A minibinder against an IclR-type helix-turn-helix protein

The starting design is a 63-residue minibinder of three helices, modelled against an HTH iclR-type domain-containing protein from Sphingomonadales.

Target: MASGTFDTRFGKLHALHSDALTRYLVECRHACDGDLDLFLIMAIIGERTFSAPRAPDSMSHDEFVTGTVGKIAPQPINLQSIADFSGIPRETVRRKLEILIGRGWVQRGEHGYVTATDVANHDLADLTSSTVRYLAAIETMLESQTVRSEV

Starting design: SESTAEIMIRILDALLAKGRPVTLSEFISVYKDVDKKKKKKGQYLSWWEFWLVFFYLLVKNRQ

Backbone model:
């Protein structure tokens, strides 16, 4: 079982986490002019461009890190795949891609495939700070289970 | 040149070599130090790269 105060504090800790999570989601939404679907589309495209490519199922953690960080080619993604992954209607994805391209955050390649640009990295840098604040709130919540004087 | 993500991974590996898991507080401190130096050069750890480095740490902490 949890230590002496864990069960009695679970509701409060859950409420604090729910608040931190919803604040983080609001910041994600604000990064894209109050359009959460626009944020989701941008996040999907950036994942394919900047994160590791879809590795074979058998690639180990060590193989990935030693050979690949910062060196893996982008995996472009097309309109239909974005719609399928997100559940956002295809025509809505098309219109929002035009917005992202107009901001310089997304660029078109061959056959209607798209990638994210370094402009997106610069313009969305505040999201990294927002993510750190969310993680710091979690750290504080977990530490409060053992240190009451920090309130 | 070395990316911000590669720099963070190198620092985290050095901390992990001490034989104990890196705490979330230590990770956040490493991020803030690296971010501060890189912002002076107009370079940023992207939101996508941040999650890559964070997941790298989660996996290494279990080893």
């Amino acid at each position: 079982m949890a230590s002496g105060t864990f069960d009695t504090r679970f509701g409060k800790l859950h409420a604090l986490h729910s608040d931190a999570l919803t604040r983080y989601l609001v910041e994600c939404r604000h990064a894209c002019d109050g359009d959460l679907d626009l944020f989701l589309i941008m996040a999907i495209i950036g994942e394919r461009t900047f994160s590791a490519p879809r590795a074979p199922d058998s690639m180990s953690h060590d193989e990935f890190v030693t050979g690949t960080v910062g060196k893996i080619a982008p995996q472009p993604i097309n309109l239909q795949s974005i719609a399928d992954f997100s559940g956002i209607p295809r025509e809505t994805v098309r219109r929002k891609l035009e917005i992202l391209i107009g901001r310089g955050w997304v660029q078109r390649g061959e056959h209607g495939y798209v990638t994210a640009t370094d402009v997106a990295n610069h313009d969305l840098a505040d999201l990294t700070s927002s993510t750190v604040r969310y993680l710091a709130a979690i750290e504080t919540m977990l530490e409060s289970q053992t240190v009451r004087s920090e309130v | 040149s070395e990316s911000t993500a590669e720099i963070m991974i190198r620092i985290l590996d050095a901390l992990l070599a001490k034989g104990r898991p890196v705490t979330l507080s230590e990770f956040i401190s490493v991020y803030k130090d690296v971010d501060k130096k890189k912002k002076k050069k107009g370079q940023y750890l992207s939101w996508w790269e941040f999650w890559l480095v964070f997941f790298y740490l989660l996996v290494k902490n279990r080893q």

All structures and outcomes here come from computation, and none from a binding experiment. Binder helix 3 sets Trp47 and Trp48 against the target helix bearing Phe39 and Ala43, and continues toward target His61 and Phe64. Helix 2 lies along the target from Thr128 to Glu139, the following loop meets target Asn121 through Thr128, and helix 1 touches target Val65 and Val69. Each mutant is compared with the reference, the best design so far, and its mutations are kept only if it improves on that design.

Were the binder to take on Leu45Glu + Ser46Glu, the predicted result would be a large loss of binding. In the reference loop, Leu45 hydrogen-bonds through its backbone to target Thr128, and Ser46 rests on target Asn121. The mutant has no reliable docked position. Adjacent negative charges may be costly so near the interface, though neither mutation is tested alone.

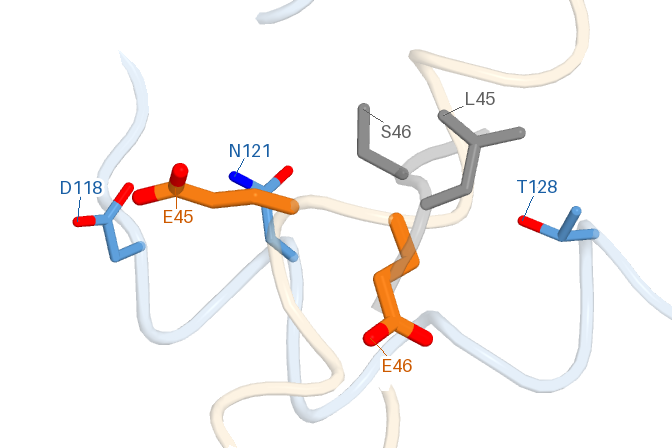
Leu45Glu + Ser46Glu overlaid on the reference pose near target Asp118, Asn121 and Thr128, with old side chains gray, new ones orange and target residues blue. The close-ups each come from a single predicted structure, whose polar contacts are dashed; the text follows the consensus of the predictions, so the two can differ.

The sequence containing Leu24Met is predicted to bind about as tightly as the reference. On helix 2, Leu24 touches target Leu135 and Glu139, while methionine reaches only Glu139. Binder Ile9 also leaves target Val69. These contacts seem to matter little when one greasy side chain replaces another, and the starting design stays the reference.

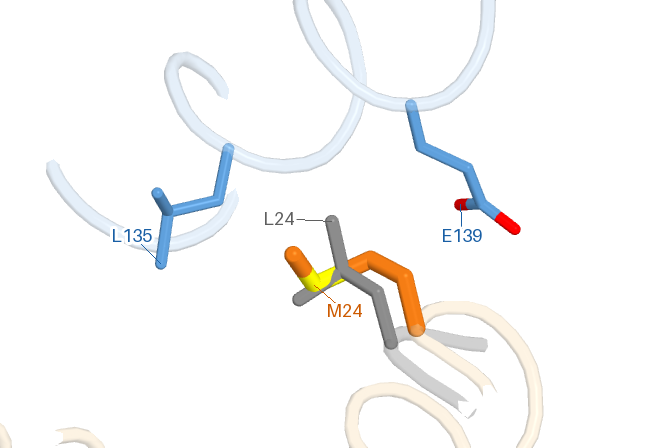
Leu24Met beside target Leu135 and Glu139.

The computed effect of Trp48Met is strongly unfavorable. Trp48 lies against target Met42, Ala43, Gly46, Glu47 and Phe50, and hydrogen-bonds to the Ala43 backbone. With methionine, no dependable complex emerges. Small alanine and glycine residues leave room for a broad ring against the target helix, and methionine probably fails because it supplies neither that flat surface nor the indole NH.

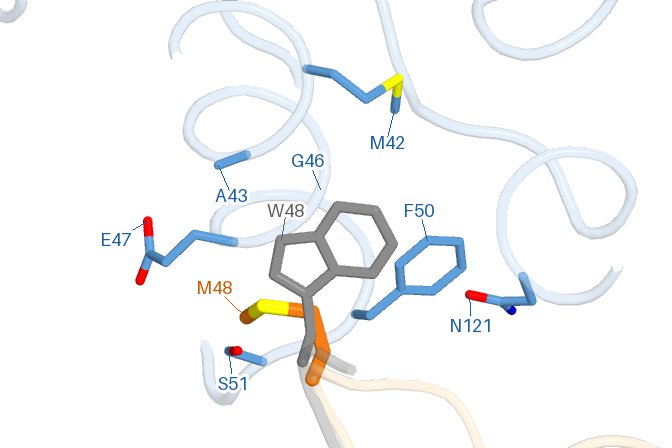
Trp48Met overlaid on the reference pose near target Met42, Ala43, Gly46 and Phe50.

Predicted binding by the Ala5Lys + Lys32Trp mutant surpasses that of the reference. Lys32 on helix 2 only grazes target Val132, whereas tryptophan settles on both Val132 and Ser129. Position 5 on helix 1 stays marginal, brushing target Thr66 as well as Val69. Some contacts shift elsewhere too. The added aromatic surface is a plausible cause, but the credit belongs to the pair, and both enter the reference.

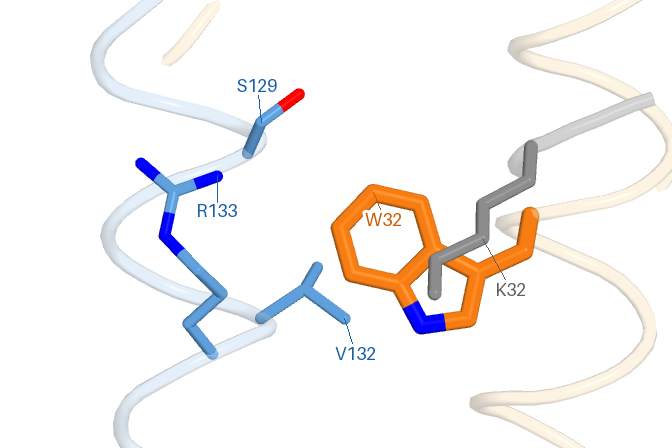
Lys32Trp beside target Ser129, Val132 and Arg133.

With Ile7Val + Leu52Tyr, the expected result is an improvement in binding. Position 7 makes no lasting target contact with either residue. On helix 3, Leu52 touches only target Phe64; tyrosine keeps that contact, packs against target His61 and hydrogen-bonds to it. A ring with a polar tip seems suited to this mixed patch, although its effect is not isolated. Both mutations are carried forward.

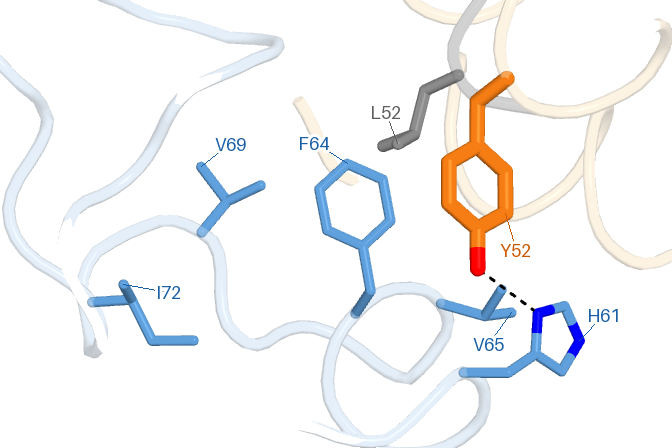
Leu52Tyr near target His61, Phe64 and Val65.

The sequence containing Val53Ile is predicted to bind more tightly. Val53 has no stable contact with the target, but isoleucine, one carbon larger, reaches target Phe64. Neighboring Tyr52 also gains target Met59. The extra carbon appears to fill out the hydrophobic packing around Phe64, and this mutant becomes the reference.

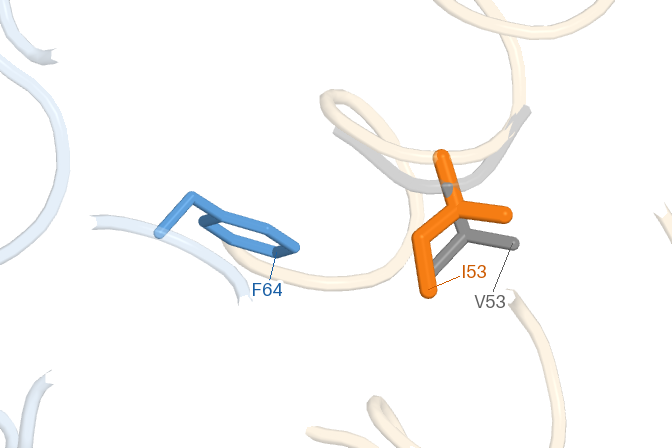
Val53Ile beside target Phe64.

For Lys5His + Trp48Lys, the modelled effect on binding is sharply unfavorable. In the current reference, Lys5 packs on target Phe64 and hydrogen-bonds to the backbones of Phe64 and Gly67. Trp48 still covers the patch around target Ala43 and also touches Leu124. The mutant cannot be placed on the target with confidence. A charged chain is a poor substitute for that ring, and Trp48Met suggests that losing the ring could suffice.

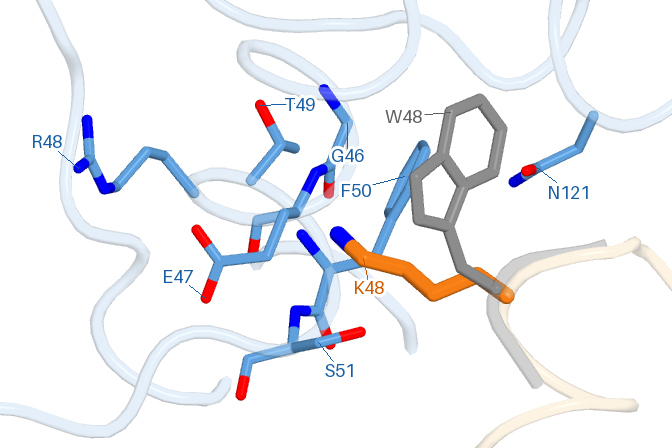
Trp48Lys overlaid on the reference pose near target Gly46, Glu47, Phe50 and Asn121.

Binding by the Trp48Thr + Glu49Asp mutant is predicted to trail the reference by a wide margin. Again the docked position is uncertain. Threonine is too small to cover the surface under Trp48, and aspartate shortens a side chain that rests on target Phe64. The two effects are entangled, but the result fits a need for tryptophan at position 48.

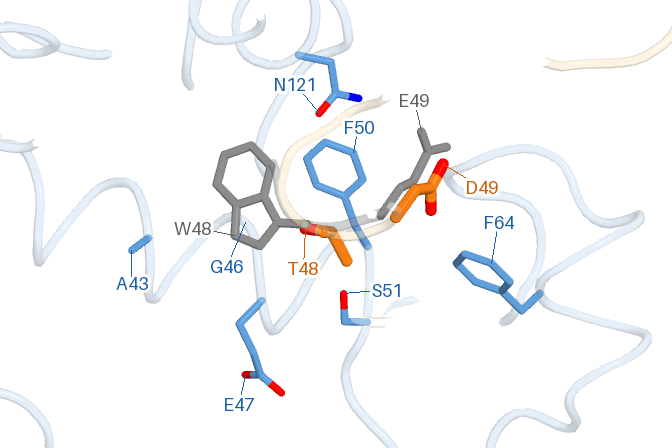
Trp48Thr + Glu49Asp overlaid on the reference pose near target Ala43, Gly46, Phe50 and Phe64.

Were the binder to acquire Leu24Tyr + Tyr52Leu, a large loss of binding would be expected. The new tyrosine at 24 touches target Glu139, as leucine did. Leucine at 52 keeps target Phe64 but gives up Met59 and His61, including the hydrogen bond. Binder Lys5, Ile9 and Ser25 lose packing too. This supports the value of Tyr52, though bulk at position 24 may contribute.

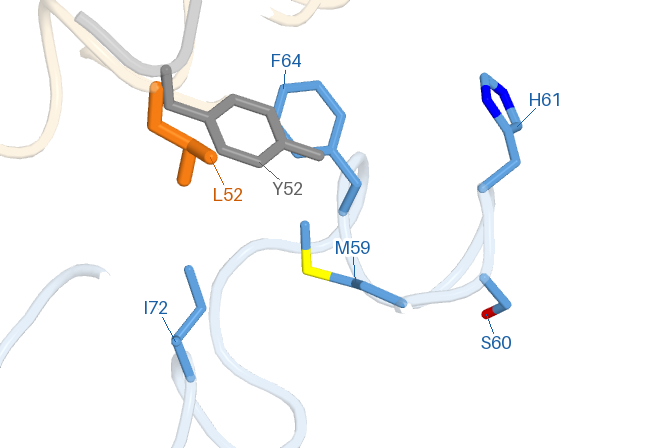
Tyr52Leu near target Met59, His61 and Phe64.

The sequence containing Glu49Gln + Phe54Leu binds far more loosely in the prediction. Glutamine drops the contact of Glu49 with target Phe64, and leucine only skims target Leu135, where Phe54 packed. On helix 1, Lys5 leaves target Phe64 and Glu6 leaves target Val65. These conservative-looking swaps thin out separate hydrophobic patches, and either could be responsible.

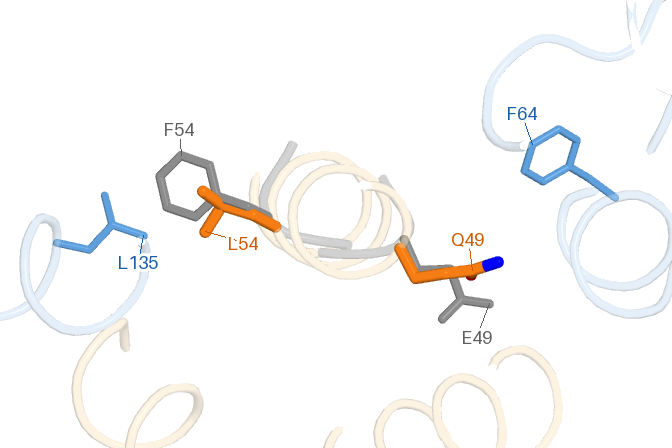
Glu49Gln + Phe54Leu with target Phe64 and Leu135.

The computed effect of Ile11Arg + Lys38Met is favorable. Neither position, on helices 1 and 2 respectively, makes a persistent target contact before or after. The only gain is that binder Leu45 now packs against target Thr128, so the contacts do little to explain the result. An indirect effect on the binder's fold is possible. Both mutations join the reference.

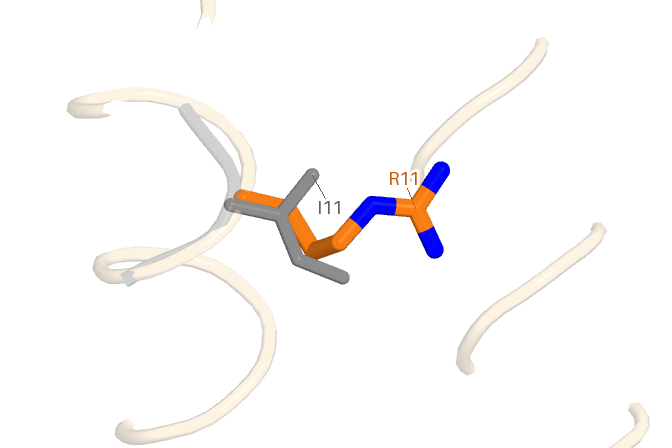
Ile11Arg, with no target residue close enough to be drawn.

Predicted binding by the Glu6Ala + Ile28Glu mutant falls far below that of the reference. Alanine retains only a faint touch of target Val65, where Glu6 packed. Ile28 sits on the nonpolar target residues Val132, Leu135 and Ala136; glutamate loses Leu135 and brings a charge to the others. Shedding water from a carboxylate there is likely costly, though the mutation is not tested alone.

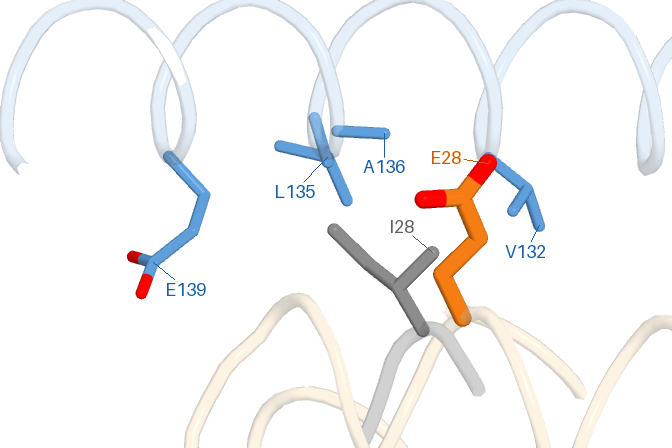
Ile28Glu near target Val132, Leu135, Ala136 and Glu139.

Introducing Phe27Asp + Leu45Val is expected to weaken binding. Phe27 lightly touches target Leu135, and aspartate loses even that. Valine preserves both the packing and the backbone hydrogen bond of Leu45 with target Thr128. New hydrogen bonds, from binder Tyr31 to the target Ser129 backbone and binder Ser46 to target Asn121, do not rescue the mutant. The contacts explain little, but Phe27 may help support the binder's own core.

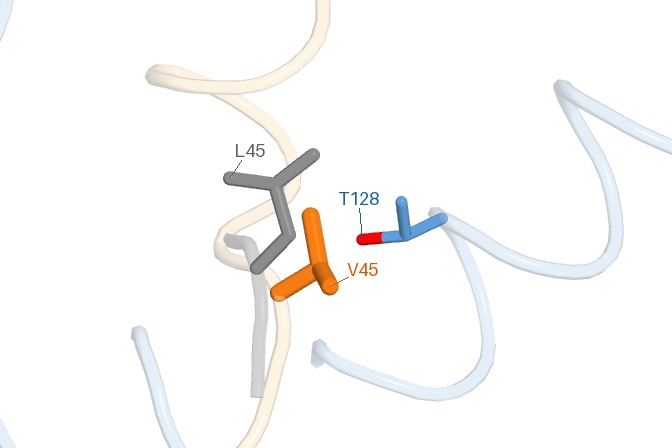
Leu45Val beside target Thr128.

The sequence containing Trp32Tyr + Tyr52Phe is predicted to bind much more loosely. The smaller ring at 32 keeps target Val132 but loses Ser129 and Arg133. Phenylalanine at 52, lacking the hydroxyl, loses the His61 hydrogen bond and holds only target Phe64. Helix 1 sheds contacts too, and a salt bridge between binder Lys60 and target Asp62 does not compensate. At one or both positions, aromatic character alone seems insufficient.

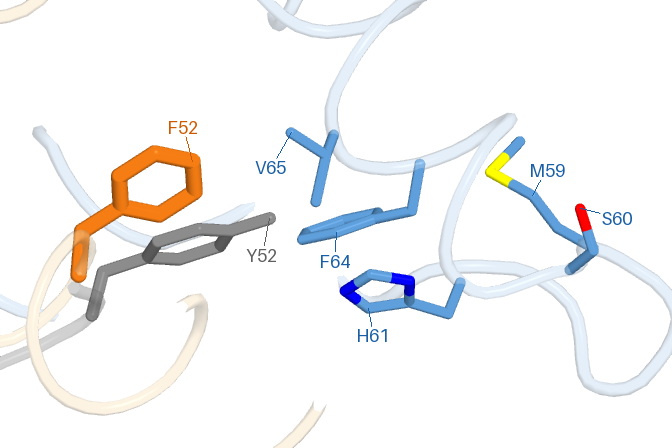
Tyr52Phe near target Met59, His61 and Phe64.

The modelled effect of Glu6Gly on binding is essentially null. Glycine hardly reaches target Val65, so the packing of Glu6 there appears dispensable. This points to Ile28Glu as the likelier cause of the earlier loss with Glu6Ala + Ile28Glu. The reference keeps Glu6.

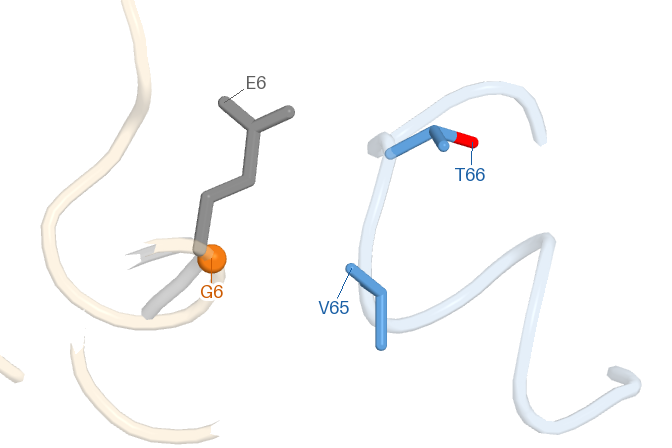
Glu6Gly beside target Val65 and Thr66.

Binding by the Tyr44His + Trp47Glu mutant is predicted to lag far behind the reference. In the loop, histidine keeps target Ala125 but loses Asn121 and His122. Binder Trp47 packs on target Phe39, Ala43 and Leu127 and hydrogen-bonds to target Tyr24, Thr128 and Thr131. Glutamate still bonds to both threonines but abandons Tyr24 and the nonpolar packing. Hydrogen bonds probably cannot replace the ring in this pocket, although Tyr44His may share the blame.

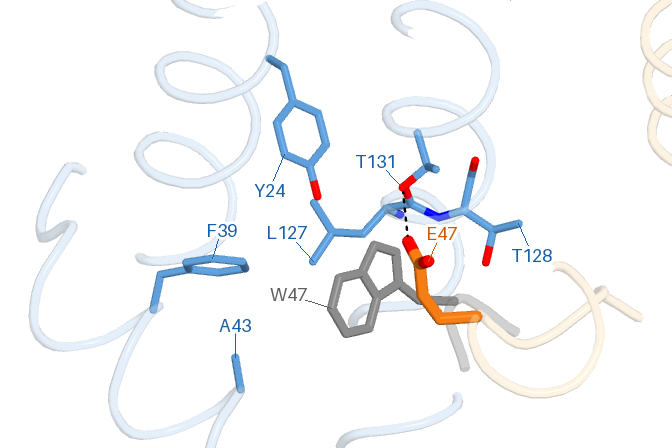
Trp47Glu near target Tyr24, Phe39, Ala43, Leu127, Thr128 and Thr131.

The best design overall carries Ala5Lys + Ile7Val + Ile11Arg + Lys32Trp + Lys38Met + Leu52Tyr + Val53Ile. It is predicted to bind far better than the starting design, with a confidently modelled interface.

Final design: SESTKEVMIRRLDALLAKGRPVTLSEFISVYWDVDKKMKKKGQYLSWWEFWYIFFYLLVKNRQ

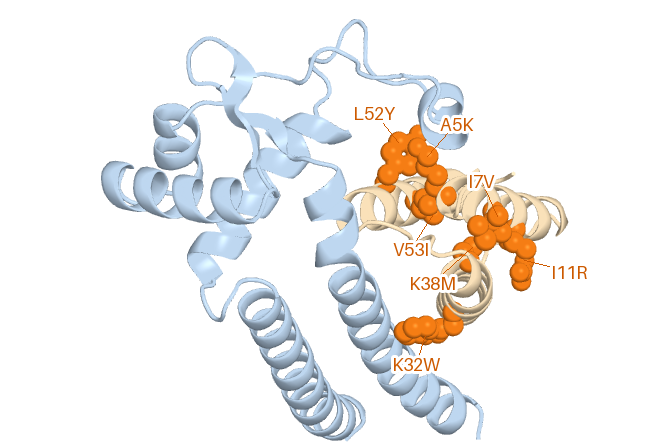
The final complex, with the target pale blue, the binder pale orange and side chains that differ from the start as orange spheres.

Against this target, the predictions favor a pair of tryptophans at the start of binder helix 3. Trp48, the best-supported requirement, covers target Ala43 and Gly46, while Trp47 fills the pocket by target Phe39 and Leu127. Both combine broad packing with hydrogen bonding. Around target His61 and Phe64, the predictions favor tyrosine at binder position 52 and isoleucine at 53. Along target Ser129 to Ala136, they favor nonpolar bulk from binder Ile28, Trp32 and Phe54, although that evidence comes from paired mutations.

Binder position 6 tolerates glycine and position 24 tolerates methionine, with no predicted gain. The changes to avoid, by these predictions, are smaller or charged replacements for the tryptophans, loss of the Tyr52 hydroxyl, and acidic side chains at binder positions 27 and 28 or in the loop at 45 and 46.